Side-chain changes in a nanobody against an HNH domain-containing protein

The target, an HNH domain-containing protein from Microbacteriaceae: MAGRDKSTKARQFRADMKAIWQAINQACGICGQATIDWDAPPNQPDSFELDHIHPLVRRPDLEFEPSNVRPSHHRCNRSRGAGRPMAVVGETSEAW

The starting nanobody, numbered sequentially along its chain: EVQLVESGGGLVQAGGSLRLSCVASGITISTIALAWYRQPPGNERDWVATIKGDTKVYADSVKGRFTVSRDNAKNTLYLQMNSLEPEDTATYYCWDMDARIWGQGTLVTVSS

Here is the predicted structure of the unmutated complex.
Amino acid sequence: MAGRDKSTKARQFRADMKAIWQAINQACGICGQATIDWDAPPNQPDSFELDHIHPLVRRPDLEFEPSNVRPSHHRCNRSRGAGRPMAVVGETSEAW
Amino acid sequence: EVQLVESGGGLVQAGGSLRLSCVASGITISTIALAWYRQPPGNERDWVATIKGDTKVYADSVKGRFTVSRDNAKNTLYLQMNSLEPEDTATYYCWDMDARIWGQGTLVTVSS
């Protein structure tokens, strides 16, 4: 499938996973709260992001594996990827 | 240990029906999100259907033909497949969406 358009497949995969997760109101895979705003525009704090558990740069073979993806809040996704300041009294007791 | 074991696959002619079963052990299926996926020969796994509580969701390619259900007393997930087509030929897997655990799969072959 060397000539296949990966950007089209990636959009379809994301849309399919979102539709599934939205239908069951799946919790954010990072914080555990079922508060994703599935209808929000992109880049809002509670808007939906598809998160690859093993990042694509390390495991491109897992890009479309359902066991390697979870839904997340935009804010949770950005904080994880950016090394967000932990909510700390020392460190969060709920990290990891 | 959580285990999912599929059964009910086989050879069927186009237009026919099969019911697949996925027996779970080590978990109670009534409260979790469960799904059916399928892998056609030489292809990636494709989503088929998801059930959580009373909510059921289907891929467009199977809507109106396939029905997902469960029997909590038997701890078993079902996929009723009607009006089967050759493109439904695949190994069918059940999938625990919460634990991210696959079953071993059951082969369905639909002859034209």

The site combines a helical face of the target, bearing Ile20, Ala23 and Ile24, with loop residues Ile53, Pro66 and Ser67. The binder covers the helix with framework Trp47, CDR2 and Met97 of CDR3. Its Tyr37, Trp95, Arg100 and Trp102 meet the loops, while its Glu44 forms a salt bridge with target Lys9.

All structures and binding effects here are computed estimates that only experiments could confirm. Each round modifies the parent sequence, meaning the best design so far.

1. Problem: Would you expect K52R in CDR2, with D98N in CDR3, to help the binder engage the target? Solution: No, the pair is predicted to hinder engagement. Arg52 keeps lysine's contact with target Ile24 and adds a hydrogen bond to its backbone, while Asn98 loses aspartate's faint touch on target Gln26. An added hydrogen bond does not guarantee a gain, and neither change is kept.

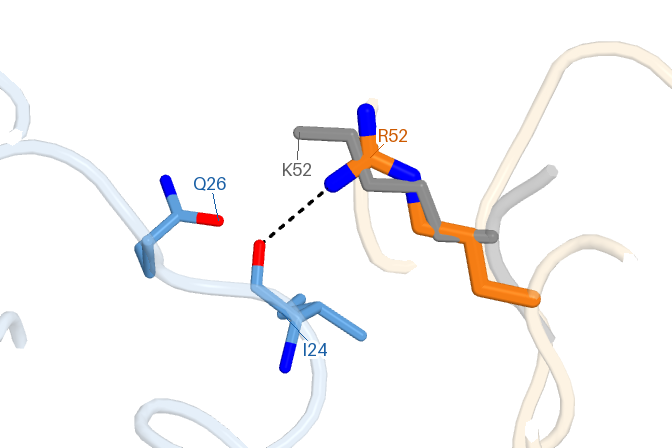
K52R beside target Ile24 and Gln26, with the old side chain gray, the new one orange and target residues blue. Only one of the repeated predictions is pictured each time, with dashes for its possible hydrogen bonds; the text counts only contacts that most of the models share.

2. Problem: Is the variant with K52T and T55S, both in CDR2, a poorer binder than the parent sequence? Solution: Yes, it is predicted to be far poorer, and is dropped. In the parent sequence, Lys52 lies against target Ile24, and Thr55 grazes target Ala23 and Ile24. The variant cannot be placed reliably, perhaps because shorter side chains leave the helix less covered.

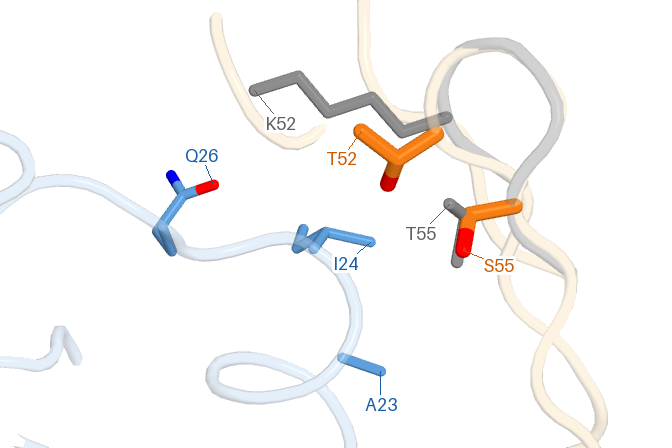
K52T and T55S, overlaid on the parent pose, near target Ala23, Ile24 and Gln26.

3. Problem: Imagine a version differing only by T50Y in CDR2 and R100N in CDR3. How would its affinity compare? Solution: Predicted affinity is much lower, so the parent sequence stands. Its Thr50 touches target Ile20 and Ile24, and its Arg100 touches target Ile53 and Ser67. The variant has no dependable pose. Tyrosine may crowd the helix, or asparagine may fall short of the loops.

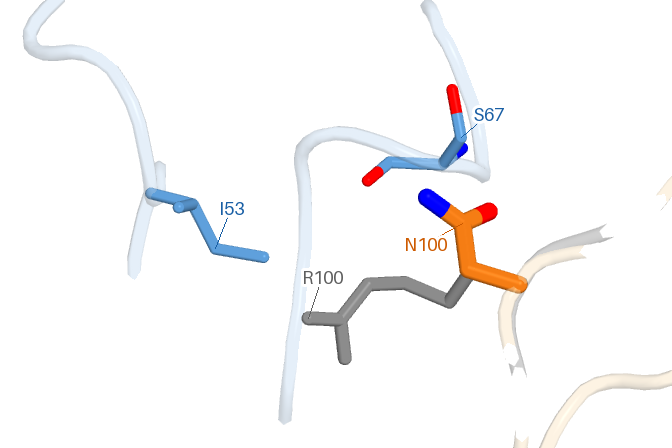
R100N, overlaid on the parent pose, near target Ile53 and Ser67.

4. Problem: Do K56T in CDR2 and R100K in CDR3 affect binding? Solution: They seem to: predicted binding improves greatly, and both are carried forward. Lys100 gives up arginine's contact with target Ile53, but stays against target Ser67 and hydrogen-bonds to its backbone. Binder Trp47 also gains contact with target Asp16. Position 56 makes no steady contact either way, so lysine is the likelier contributor, though the pairing leaves that unproven.

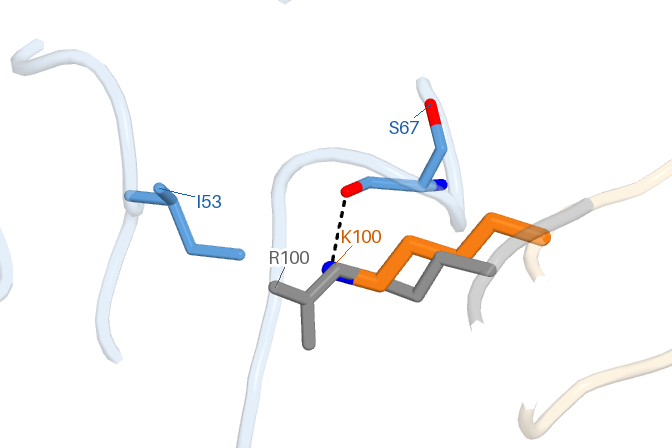
R100K beside target Ile53 and Ser67.

5. Problem: Should I32R in CDR1, with A99S in CDR3, help engagement? Solution: Yes, the prediction is that they help, and both join the parent sequence. Neither position touches the target steadily before or after, so the contacts do not explain the gain.

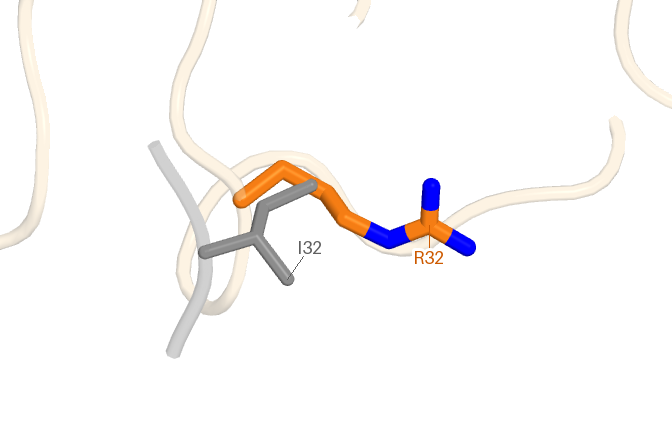
I32R, with no target residue close enough to be drawn.

6. Problem: Does W95F in CDR3 make a poorer binder? Solution: No, it makes a better one in the prediction, and is adopted. Trp95 now touches only target Pro66, whereas Phe95 meets Ser67 too. Binder Thr50 gains contact with target Ile24, and binder Asp98 and Lys100 gain hydrogen bonds to target Gln26 and the Val69 backbone, respectively. Contacts from binder Asp46, Trp47 and Thr55 to target Lys9, Asp16 and Ala23 lapse. The smaller ring may let the binder settle differently.

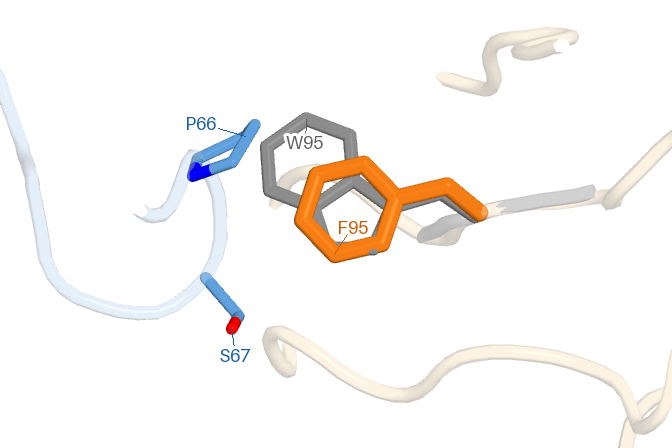
W95F beside target Pro66 and Ser67, with the old binder overlaid on the new pose.

7. Problem: Suppose the only difference is A33S in CDR1. How does affinity compare? Solution: Computed affinity is roughly unchanged, and the change is not kept. Ala33 brushes target Ile24 and Gln26, while Ser33 hydrogen-bonds to Gln26. The bond may only repay the cost of taking the hydroxyl out of water.

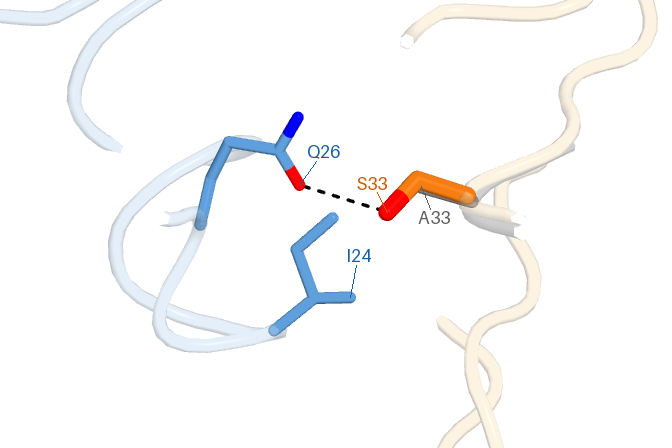
A33S beside target Ile24 and Gln26.

8. Problem: Does K100I in CDR3 affect binding? Solution: It seems to: predicted binding weakens, so lysine stays. Lys100 touches target Ile53 and Ser67 and bonds to the Val69 backbone. Ile100 retains only Ser67, and binder Phe95 loses target Pro66. A branched hydrocarbon lacks both lysine's reach and its hydrogen-bonding tip, which probably accounts for the loss.

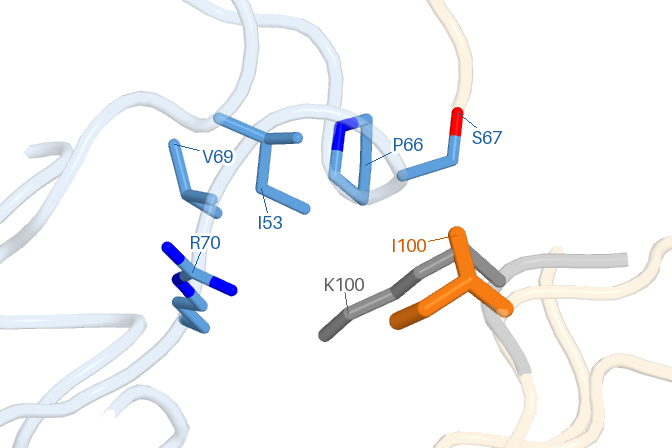
K100I among target Ile53, Pro66, Ser67, Val69 and Arg70.

9. Problem: Would you expect T50E and K52V in CDR2 to help? Solution: No, they are predicted to hinder engagement severely, and are discarded. Thr50 and Lys52 both rest on target Ile24, and Lys52 now also bonds to target Gln26. No convincing pose emerges for the variant. Glutamate would bring charge to a hydrophobic patch, and valine cannot make that bond; either could matter.

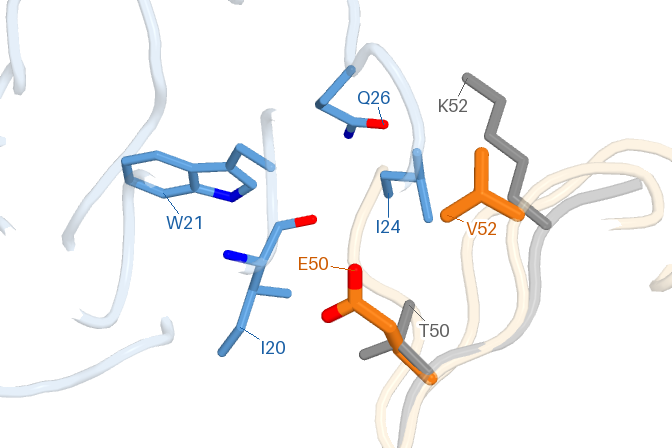
T50E and K52V, overlaid on the parent pose, near target Ile20, Trp21, Ile24 and Gln26.

10. Problem: Is the F95T variant, changed in CDR3, a poorer binder than the parent sequence? Solution: Yes, it is predicted to be much poorer, so phenylalanine remains. Thr95 loses the ring's contacts with target Pro66 and Ser67. Binder Thr50 and Met97 leave target Ile24, and binder Asp98 loses its bond to Gln26, although binder Thr55 and Met97 pick up target Ala23 and Ile20. The ring appears to seat the wider interface.

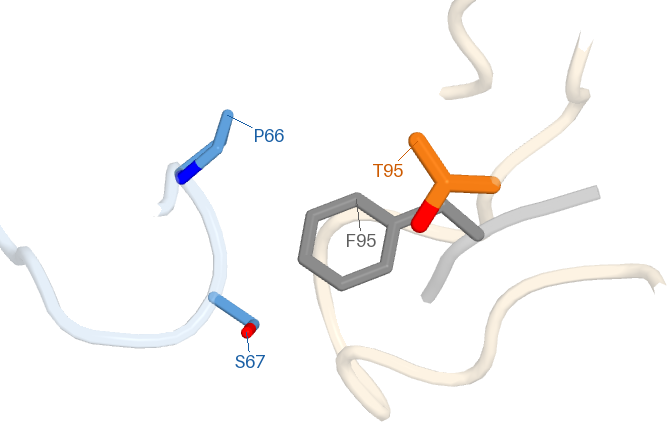
F95T beside target Pro66 and Ser67.

11. Problem: Picture the binder with only D98A in CDR3. What happens to affinity? Solution: Predicted affinity falls, and aspartate is retained. Asp98 hydrogen-bonds to target Gln26, while Ala98 makes no steady contact. This single change suggests that the pairing of carboxylate and glutamine amide is useful.

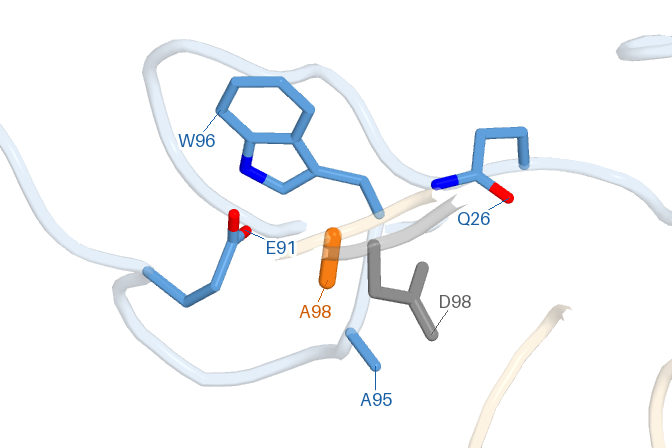
D98A with target Gln26, Glu91, Ala95 and Trp96.

12. Problem: Does T55P in CDR2 affect binding? Solution: It seems to: modelled binding weakens, and the change is dropped. Thr55 skims target Ala23 and Ile24, and Pro55 skims only Ala23. So small a difference explains little, though proline's rigid backbone may distort the binder's loop.

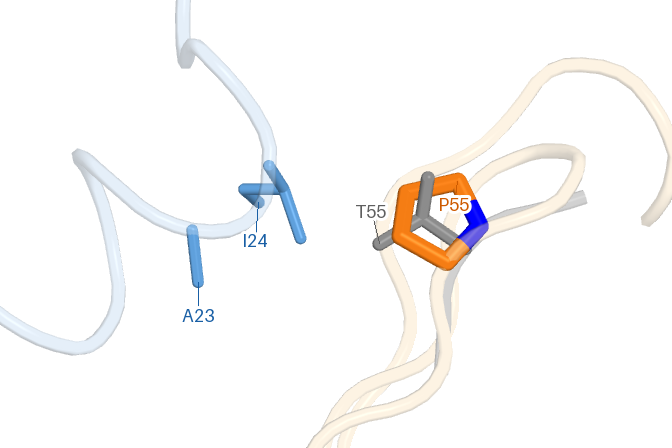
T55P beside target Ala23 and Ile24.

13. Problem: Should K52R in CDR2, with F95I in CDR3, help engagement? Solution: No, predicted engagement suffers badly, and the parent sequence stands. Its Lys52 meets target Ile24 and Gln26, and its Phe95 meets target Pro66 and Ser67. The variant's placement is uncertain. Losing the ring would fit round 10, but arginine may share the blame.

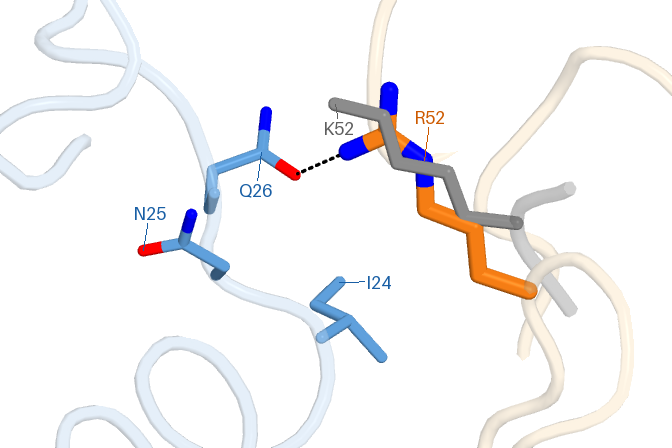
K52R beside target Ile24, Asn25 and Gln26.

14. Problem: Do F95W and K100N in CDR3 make a poorer binder? Solution: Yes, the computed binding is poorer, and neither is kept. Trp95 touches target Pro66 and Ser67, as phenylalanine does. Asn100 touches Ser67 and bonds to its backbone, but lacks lysine's contacts with target Ile53 and Val69. Binder Met97 also loses target Ile24. Round 6 suggests that tryptophan bears some of the cost.

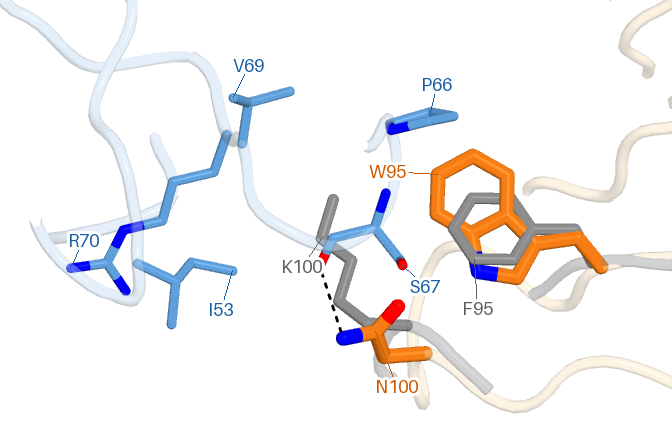
F95W and K100N among target Ile53, Pro66, Ser67, Val69 and Arg70.

15. Problem: Imagine that only T50A in CDR2 differs. How would affinity compare? Solution: Predicted affinity is comparable, and threonine stays. Thr50 sits against target Ile24, whereas Ala50 merely brushes target Ile20 and Ile24. Binder Thr55 gains contact with Ile24, possibly compensating. Threonine's hydroxyl seems dispensable here.

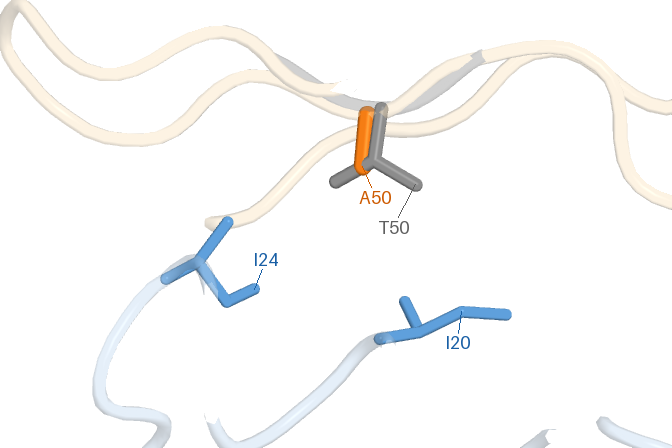
T50A beside target Ile20 and Ile24.

16. Problem: Do A33N in CDR1 and K100V in CDR3 affect binding? Solution: They seem to: predicted binding weakens sharply, and both are dropped. Asn33 turns alanine's faint touches into contact with target Ile24 and a bond to Gln26, and binder Lys52 gains a bond to the Ile24 backbone. Val100, however, keeps only target Ser67, losing Ile53 and Val69. That echoes round 8, though asparagine may also carry a cost.

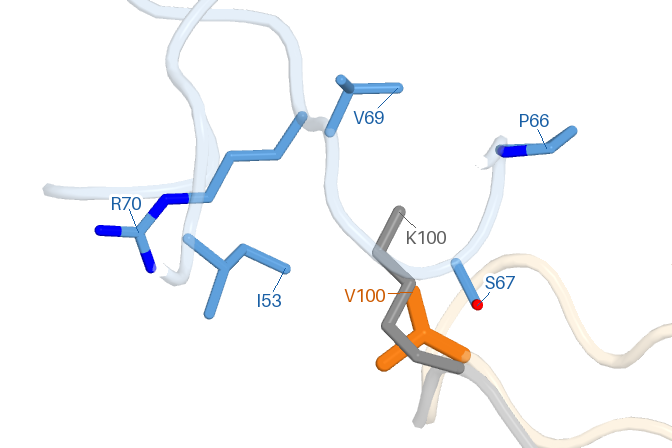
K100V among target Ile53, Pro66, Ser67, Val69 and Arg70.

17. Problem: Would you expect V57E in CDR2 and K100W in CDR3 to help? Solution: No, they are predicted to hinder engagement greatly, and are not kept. Val57 normally rests on target Ala23, while Lys100 reaches target Ile53, Ser67 and Val69. The variant has no trustworthy pose. Glutamate may suit the nonpolar contact poorly, or tryptophan may be too bulky for lysine's place.

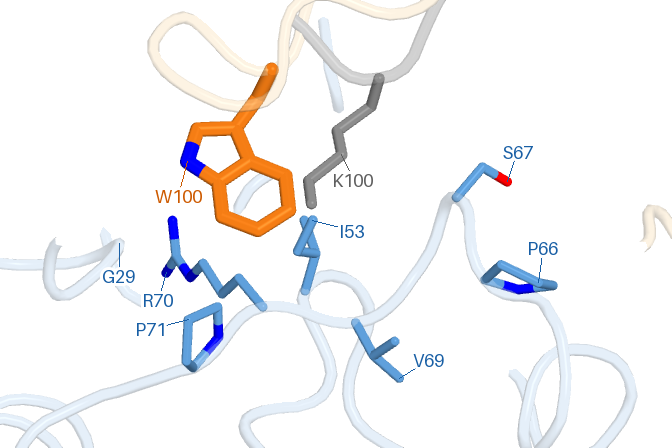
K100W among target Gly29, Ile53, Pro66, Ser67, Val69, Arg70 and Pro71.

The best design comes from round 6 and carries I32R, K56T, W95F, A99S and R100K. It has a confidently modelled interface and is predicted to bind far better than the starting nanobody.

Its sequence: EVQLVESGGGLVQAGGSLRLSCVASGITISTRALAWYRQPPGNERDWVATIKGDTTVYADSVKGRFTVSRDNAKNTLYLQMNSLEPEDTATYYCFDMDSKIWGQGTLVTVSS

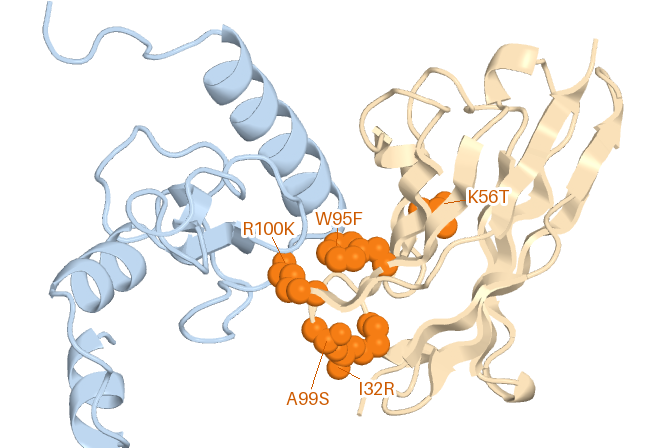
The final complex, with the target pale blue, the binder pale orange and side chains that differ from the start as orange spheres.

What does this target want? At its Pro66 and Ser67, the predictions favor aromatic cover: binder Phe95, preferred over tryptophan, alongside Tyr37 and Trp102, which are never varied. At binder position 100 they favor lysine, long enough to touch target Ile53 and bond to the Val69 backbone.

On the helix, the favored design covers target Ile20, Ala23 and Ile24 with Trp47, Val57, Met97, the hydrocarbon stem of Lys52 and a small residue at position 50, either threonine or alanine. Binder Asp98 and Lys52 supply hydrogen bonds to target Gln26, and binder Glu44 pairs with target Lys9.

The predictions argue against threonine at binder position 95, isoleucine at 100, alanine at 98 and proline at 55. Bulk or charge at 50, charge at 57 and replacements for Lys52 also look unfavorable, but are tested only in pairs. An extra hydrogen bond from position 33 brings no predicted benefit.